A leucine on a strand of the target, a universal stress protein from Bacillaceae, lay at the center of the binding site, with aromatic and aliphatic side chains of a nanobody (VHH) gathered around it.

Target sequence: MYNKILLAVDGSQNSKLALKHAVQLAEGNKDATVELIYVVNLNEMKITALQTLNQQDLNHTLEEKKEELDRLIKDSGIAYKVTILLGDAGPSIVDYANKNDFDVIVMGKRGLNPMQAFVLGSVSHQVIQRANCPVLIVK

Starting nanobody: QLQLVESGGGLVQAGGSLRLSCTASGSTYSMGWFRQGPGKEREFVAYIVISTGSTYYADSVKGRFTISRDNAKNTLYLQMNSLKSEDTAVYYCAAKSSYDWLTNSVWGKGTRVTVSS

Predicted starting complex, target first:
């Protein structure tokens, strides 16, 4: 039985499918929680807030993202938390999951260009190789 | 309760170098440098996620500044090379004691850097 479920999202359609499965894993378990994480990489996001990087503007941009993610899961009836991490997606997910004692990681398969995933390595591949807990990849 | 103490600021000629230090009194998950120039808002300079080693730099300092950390001393560094008059500012160390980026940072009191032309 999974009590502490980590759901890693990237905002894609695959993330919505991963959310559905994470909620299904938690159903019928009143002690289950789903922690939804989104990893921000300041070098890759080209966020307008980087150019003005005062803390208020950056926080506002990321709080809007957190609210968007909150709306995806709030009606599920499952206890949940949404957390914004800074870093590279694969290493950040692995580090967070291994240090916070999650029972399972749920994530979507990267639905982007397979050639780029091959050359750059996929986030899911990195997580599968290095996570200490079970990993559920949703297609 | 987490406290940050900066040091290493001073007066330096344009083109010169300076190294800032920031010692933390407790555990940190990420740390960085921000600066506030005369009449300006505080702006991002460089940041490091300690557990993964990922680093980030403002475009204005890329190639000139290097952020690093000595884990044994619990000390963050900023190596500043090829300094320009535009780099004149009070430099602040900031840290987060949580993975959650949206929690409030703890700030040091700052160290002044003045770059003379």
């Amino acid at each position: 039985m999974y009590n502490k479920i980590l759901l890693a999202v990237d905002g894609s359609q695959n993330s919505k499918l991963a959310l559905k499965h994470a909620v299904q894993l938690a159903e019928g378990n009143k002690d289950a929680t789903v922690e939804l994480i989104y990893v921000v990489n300041l070098n890759e996001m080209k966020i307008t807030a980087l150019q003005t990087l005062n803390q208020q503007d950056l926080n506002h941009t990321l709080e809007e993202k957190k609210e968007e993610l909150d709306r995806l899961i709030k009606d599920s009836g499952i206890a949940y938390k949404v957390t914004i991490l800074l870093g590279d997606a694969g290493p950040s997910i692995v580090d967070y999951a291994n240090k916070n004692d999650f029972d399972v990681i749920v994530m979507g398969k990267r639905g982007l260009n397979p050639m780029q995933a091959f050359v750059l390595g996929s986030v899911s591949h990195q997580v599968i190789q290095r996570a200490n807990c079970p990993v559920l990849i949703v297609k | 309760q987490l406290q940050l103490v900066e040091s290493g600021g001073g007066l330096v000629q344009a083109g010169g170098s300076l190294r800032l230090s920031c010692t933390a009194s407790g555990s940190t998950y990420s740390m960085g440098w921000f600066r506030q120039g005369p009449g300006k808002e505080r702006e991002f300079v460089a940041y490091i996620v300690i557990s993964t080693g990922s680093t980030y730099y403002a475009d204005s300092v890329k190639g000139r500044f290097t952020i690093s950390r000595d884990n044994a001393k619990n000390t963050l560094y900023l190596q500043m090379n090829s300094l320009k008059s535009e780099d004149t500012a009070v430099y602040y160390c900031a840290a987060k004691s949580s993975y959650d980026w949206l929690t409030n940072s703890v700030w040091g009191k700052g160290t002044r850097v003045t770059v003379s032309s």

The structures and binding effects described here were computed, so they are plausible estimates rather than measurements. Numbering runs sequentially along each chain, not by an antibody scheme.

That leucine, target L86, met binder Y47, V49, Y56 and W101. On one side, binder W101 paired its backbone with target I84, while binder L102 leaned on a helix. On the other, binder S51 and Y99 hydrogen-bonded to target D95, and binder S54 to target D88.

## Variant 1: V49I/S105T

V49I/S105T was predicted to bind far worse than the starting design. Binder V49 had rested on target L86, whereas S105 only grazed target Q55. The variant could not be placed reliably. Isoleucine's extra carbon may have crowded L86, but the mutations were not tested separately.

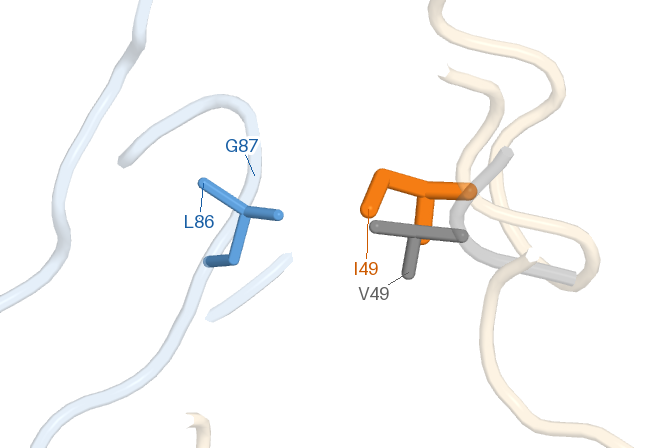
V49I beside target L86 and G87, with the old side chain in gray, the new in orange and target residues in blue. The close-ups each come from a single predicted structure, whose polar contacts are dashed; some don't hold up in repeat predictions, and the text doesn't count them.

## Variant 2: L102W/S105G

Computed binding dropped sharply with L102W/S105G. Binder L102 had fitted among target N59, L62, E63, K66 and I84, between helix and strand. No dependable complex emerged. The indole was perhaps too bulky there, and glycine may have loosened the binder's loop.

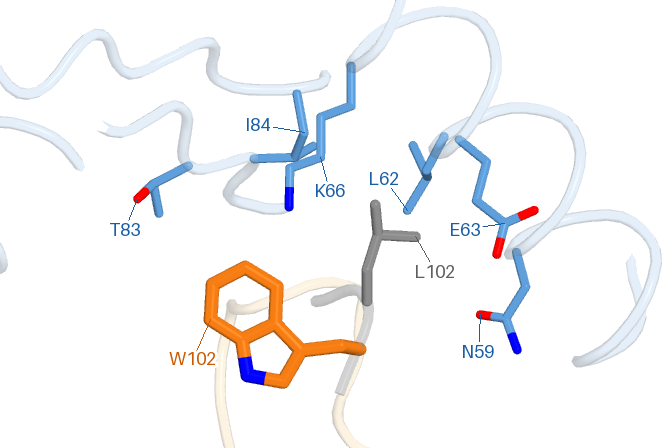
L102W among target N59, L62, E63, K66 and I84.

## Variant 3: Y99N/S105T

Y99N/S105T came out far behind in the prediction. Besides bonding to target D95, binder Y99 had lain against target L85 and Y96, a surface that asparagine is probably too short to cover. The new arrangement was uncertain, and the peripheral S105T could also have contributed.

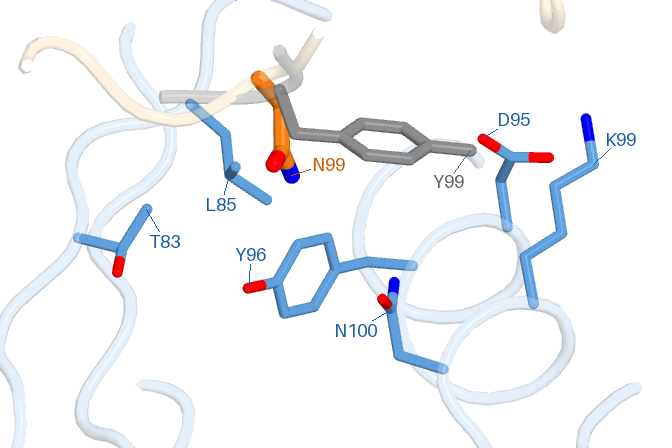
Y99N laid onto the earlier pose, near target L85, D95 and Y96.

## Variant 4: Y99F/L102T

Y99F/L102T was predicted to destabilize the complex severely. Phenylalanine kept the ring but lacked a hydroxyl to offer target D95, while threonine had less nonpolar surface than leucine for target L62 and I84. Either loss might explain why the binder found no convincing position.

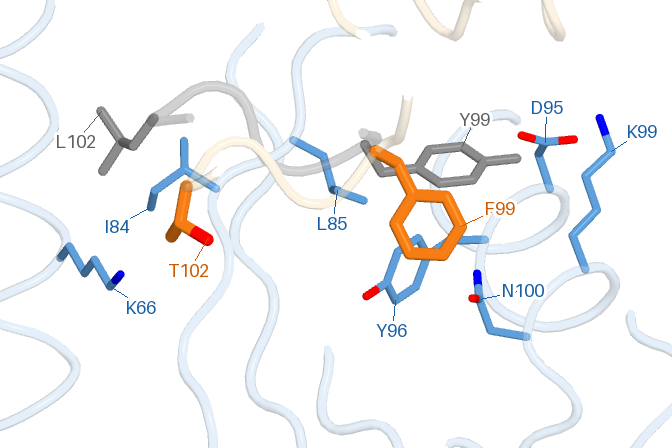
Y99F/L102T superimposed on the earlier pose, with target K66, I84, D95 and Y96.

## Variant 5: Y56R/K96Y

With Y56R/K96Y, computed binding fell steeply. Binder Y56 had spread across target N41, L42, N43, L86 and G87, while K96 merely brushed target Q55. A flexible, charged arginine was plausibly a poor substitute for that flat ring, though no trustworthy structure was available to check.

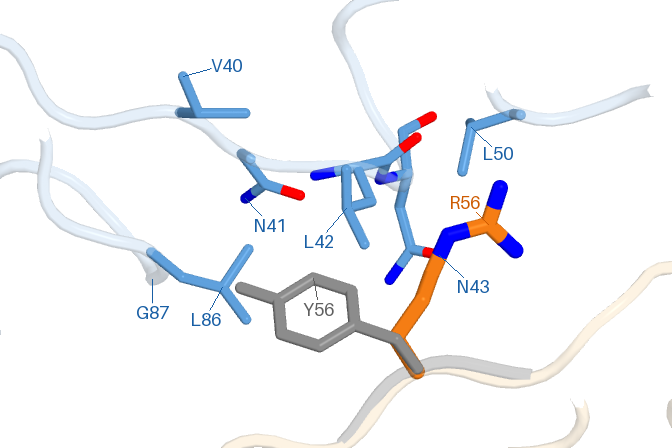
Y56R placed on the earlier pose, beside target N41, L42, N43 and L86.

## Variant 6: Y47K/Y56F

Y47K/Y56F was predicted to bind much worse. Both binder tyrosines had touched target L86, and the new contacts could not be established. Lysine presumably brought charge to a nonpolar patch, so the result said little about the Y56 hydroxyl alone.

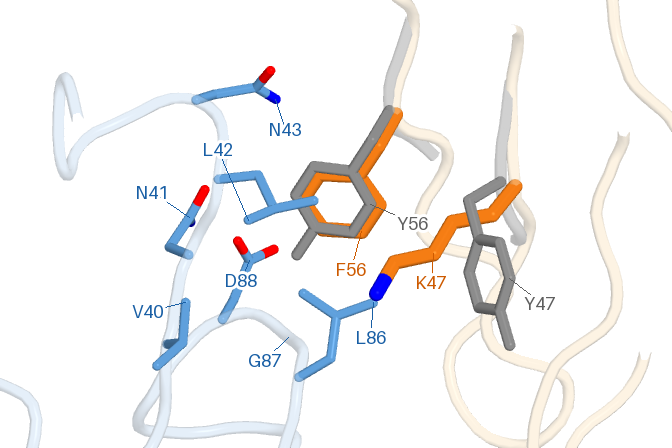
Y47K/Y56F overlaid on the earlier pose, around target N41, L42, L86 and G87.

## Variant 7: Y99F/L102R

The prediction put Y99F/L102R far behind, leaving the starting design as the current lead. Arginine might have paired with target E63, but the leucine it replaced also bordered the target's positive K66 and nonpolar L62 and I84. That mismatch, the missing Y99 hydroxyl, or both may have left the binding mode unresolved.

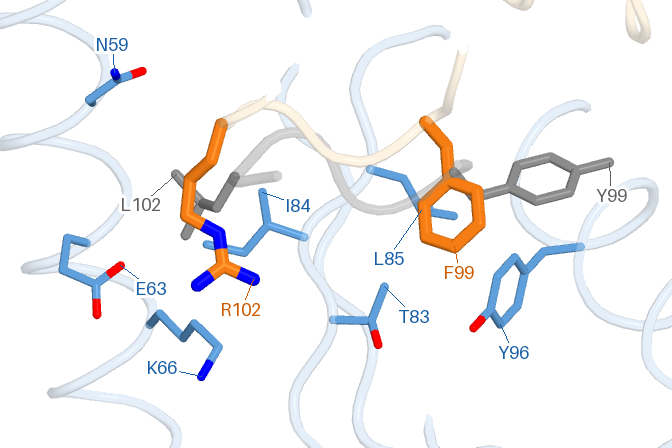
Y99F/L102R with target E63, K66, I84, L85 and Y96.

## Variant 8: T52I/W101F

T52I/W101F was predicted to bind better and became the current lead. Binder T52 had touched target P91 and D95, and isoleucine extended this to G87 and S92. Binder F101 kept tryptophan's contacts with target L58, L62, I84 and L86, including the backbone hydrogen bond to I84. Elsewhere, binder F44 lost touch with target L53. Broader packing at position 52 was a plausible source of the gain, but neither mutation was isolated.

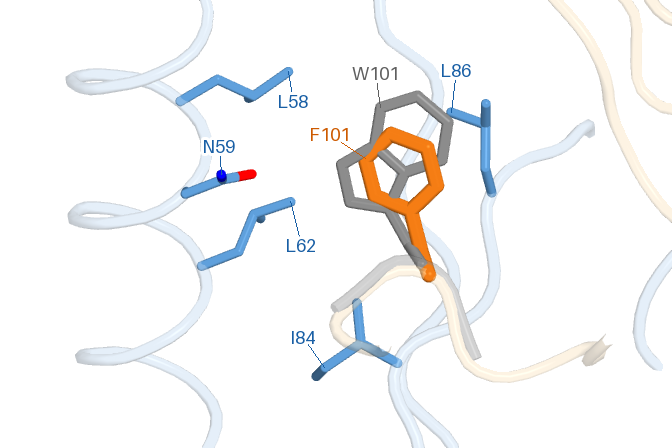
W101F among target L58, L62, I84 and L86.

## Variant 9: S54T/T55I

Computed binding went up with S54T/T55I, and both mutations were carried forward. Binder T54 preserved serine's hydrogen bond to target D88 and added packing against G87, presumably through its methyl group. Position 55 gave up a faint contact with target N43, while neighboring binder Y56 gained a hydrogen bond to target N41. The benefit may therefore have been partly indirect.

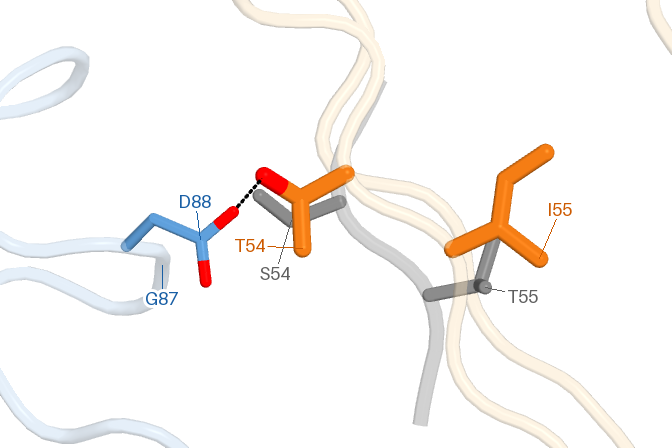
S54T/T55I near target G87 and D88.

## Variant 10: I52M/Y99Q

I52M/Y99Q fell far behind the current lead in the prediction. Methionine retained only target P91 from isoleucine's patch. Glutamine still met target Y96, as Y99 did in the current lead. Hydrogen bonds from binder T54 to target D88 and binder Y56 to target N41 disappeared, suggesting that their loop had shifted.

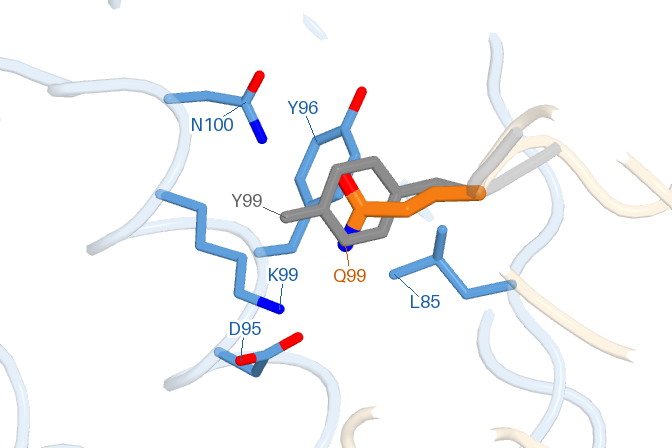
Y99Q beside target L85, D95 and Y96.

## Variant 11: F101Y/L102T

F101Y/L102T was predicted to destabilize the complex greatly. Binder F101 and L102 had jointly covered target L62 and I84. Both replacements brought hydroxyls to this greasy surface, where burying them was probably costly, although the variant's placement was too uncertain to tell.

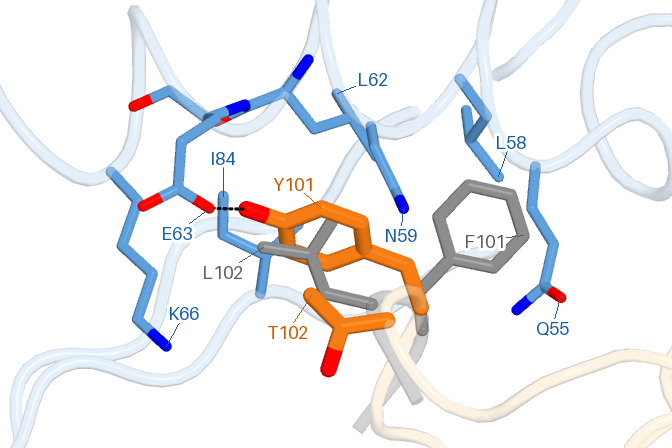
F101Y/L102T with target L58, L62, K66 and I84.

## Variant 12: D100N/F101Y

Computed binding went down with D100N/F101Y. Binder N100 stayed against target T83 and added a hydrogen bond to the target I84 backbone. Y101 kept phenylalanine's contacts, and binder D59 reached target Q51. These contacts did not explain the decline; an unsatisfied tyrosine hydroxyl among the leucines was one possibility.

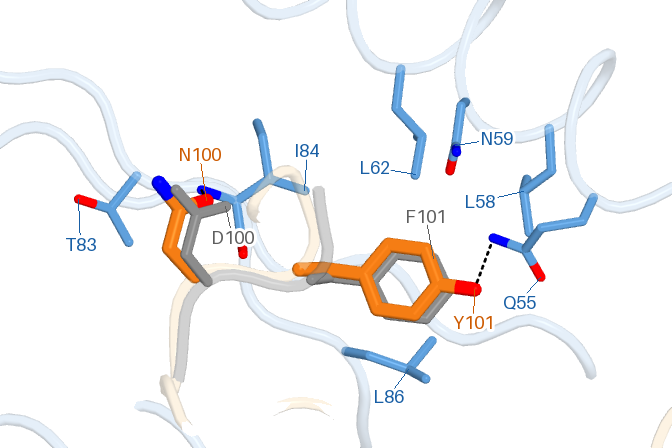
D100N/F101Y near target L58, L62, T83, I84 and L86.

## Variant 13: I52L/Y56I

I52L/Y56I was predicted to bind far worse. Leucine kept most of isoleucine's patch but missed target G87. Binder I56 touched only target L42, giving up tyrosine's contacts with N41, N43 and L86. Binder T54 also lost its bond to target D88. A new salt bridge between binder D100 and target K66 apparently could not compensate.

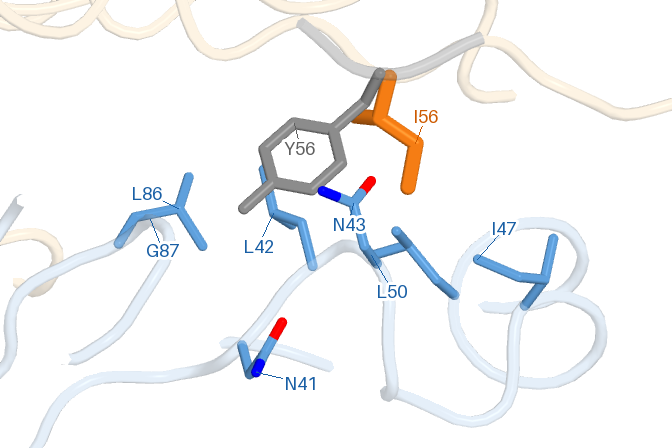
Y56I beside target N41, L42, N43 and L86.

## Variant 14: I52D/Y99P

A large drop in computed binding followed I52D/Y99P. Aspartate hydrogen-bonded to the target D88 backbone but packed against P91 alone, and proline still touched target Y96. Binder S51 and T54 lost their bonds to target D95 and D88, respectively. Repulsion between the new aspartate and those carboxylates was a reasonable explanation, as was backbone strain from proline.

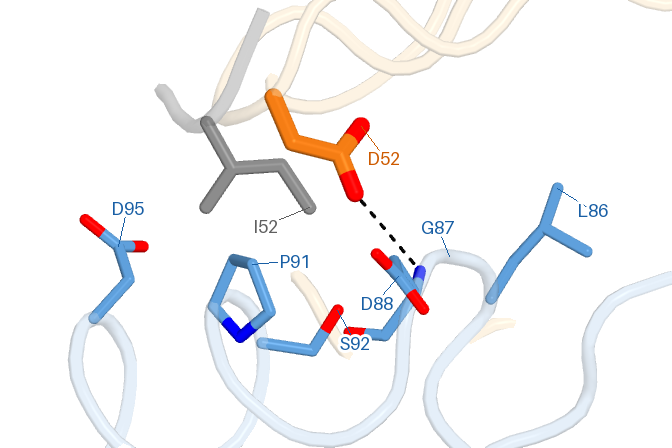
I52D among target D88, P91, S92 and D95.

## Variant 15: Y29H/T103S

Y29H/T103S came out ahead in the prediction and was kept. Neither original residue had a persistent target contact. Afterward, binder H29 just grazed target D95, S103 still had no regular partner, and binder Y99 regained packing against D95. These small changes left the gain largely unexplained, though the loops may have settled differently.

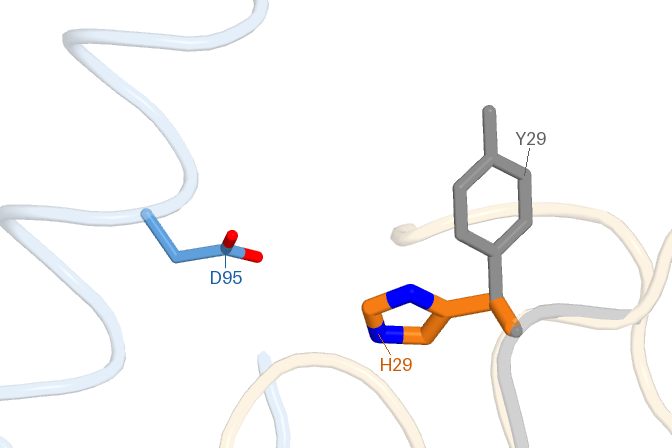
Y29H near target D95.

## The resulting design

Variant 15 was the best overall, combining Y29H/T52I/S54T/T55I/W101F/T103S. It was predicted to bind far better than the start, with a confidently modelled interface.

Final nanobody: QLQLVESGGGLVQAGGSLRLSCTASGSTHSMGWFRQGPGKEREFVAYIVISIGTIYYADSVKGRFTISRDNAKNTLYLQMNSLKSEDTAVYYCAAKSSYDFLSNSVWGKGTRVTVSS

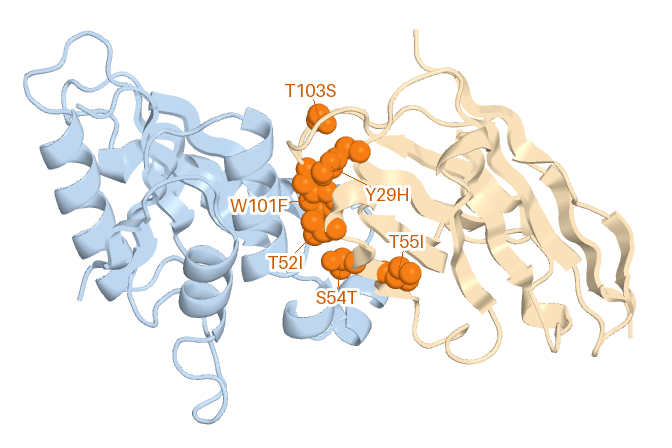
The whole final complex, with the target in pale blue, the binder in pale orange and side chains that differ from the start as orange spheres.

## What the target wanted from a binder

The predictions favored a nonpolar core around target L86 and I84, supplied by binder Y47, V49, Y56, F101 and L102, with the backbone of F101 bonded to the target strand. Around it, they favored isoleucine at binder position 52 against target P91 and S92, and small hydroxyl side chains at 51 and 54 for target D95 and D88. Binder tyrosines at 56 and 99 provided both broad packing and hydrogen bonds.

Because mutations always came in pairs, the warnings for single positions remained tentative. The predictions disfavored variants that put charge at binder 47, 52, 56 or 102, enlarged V49, or added a hydroxyl at 101. Every variant that replaced Y56, Y99 or L102 was predicted to bind far worse, making these the side chains to preserve first.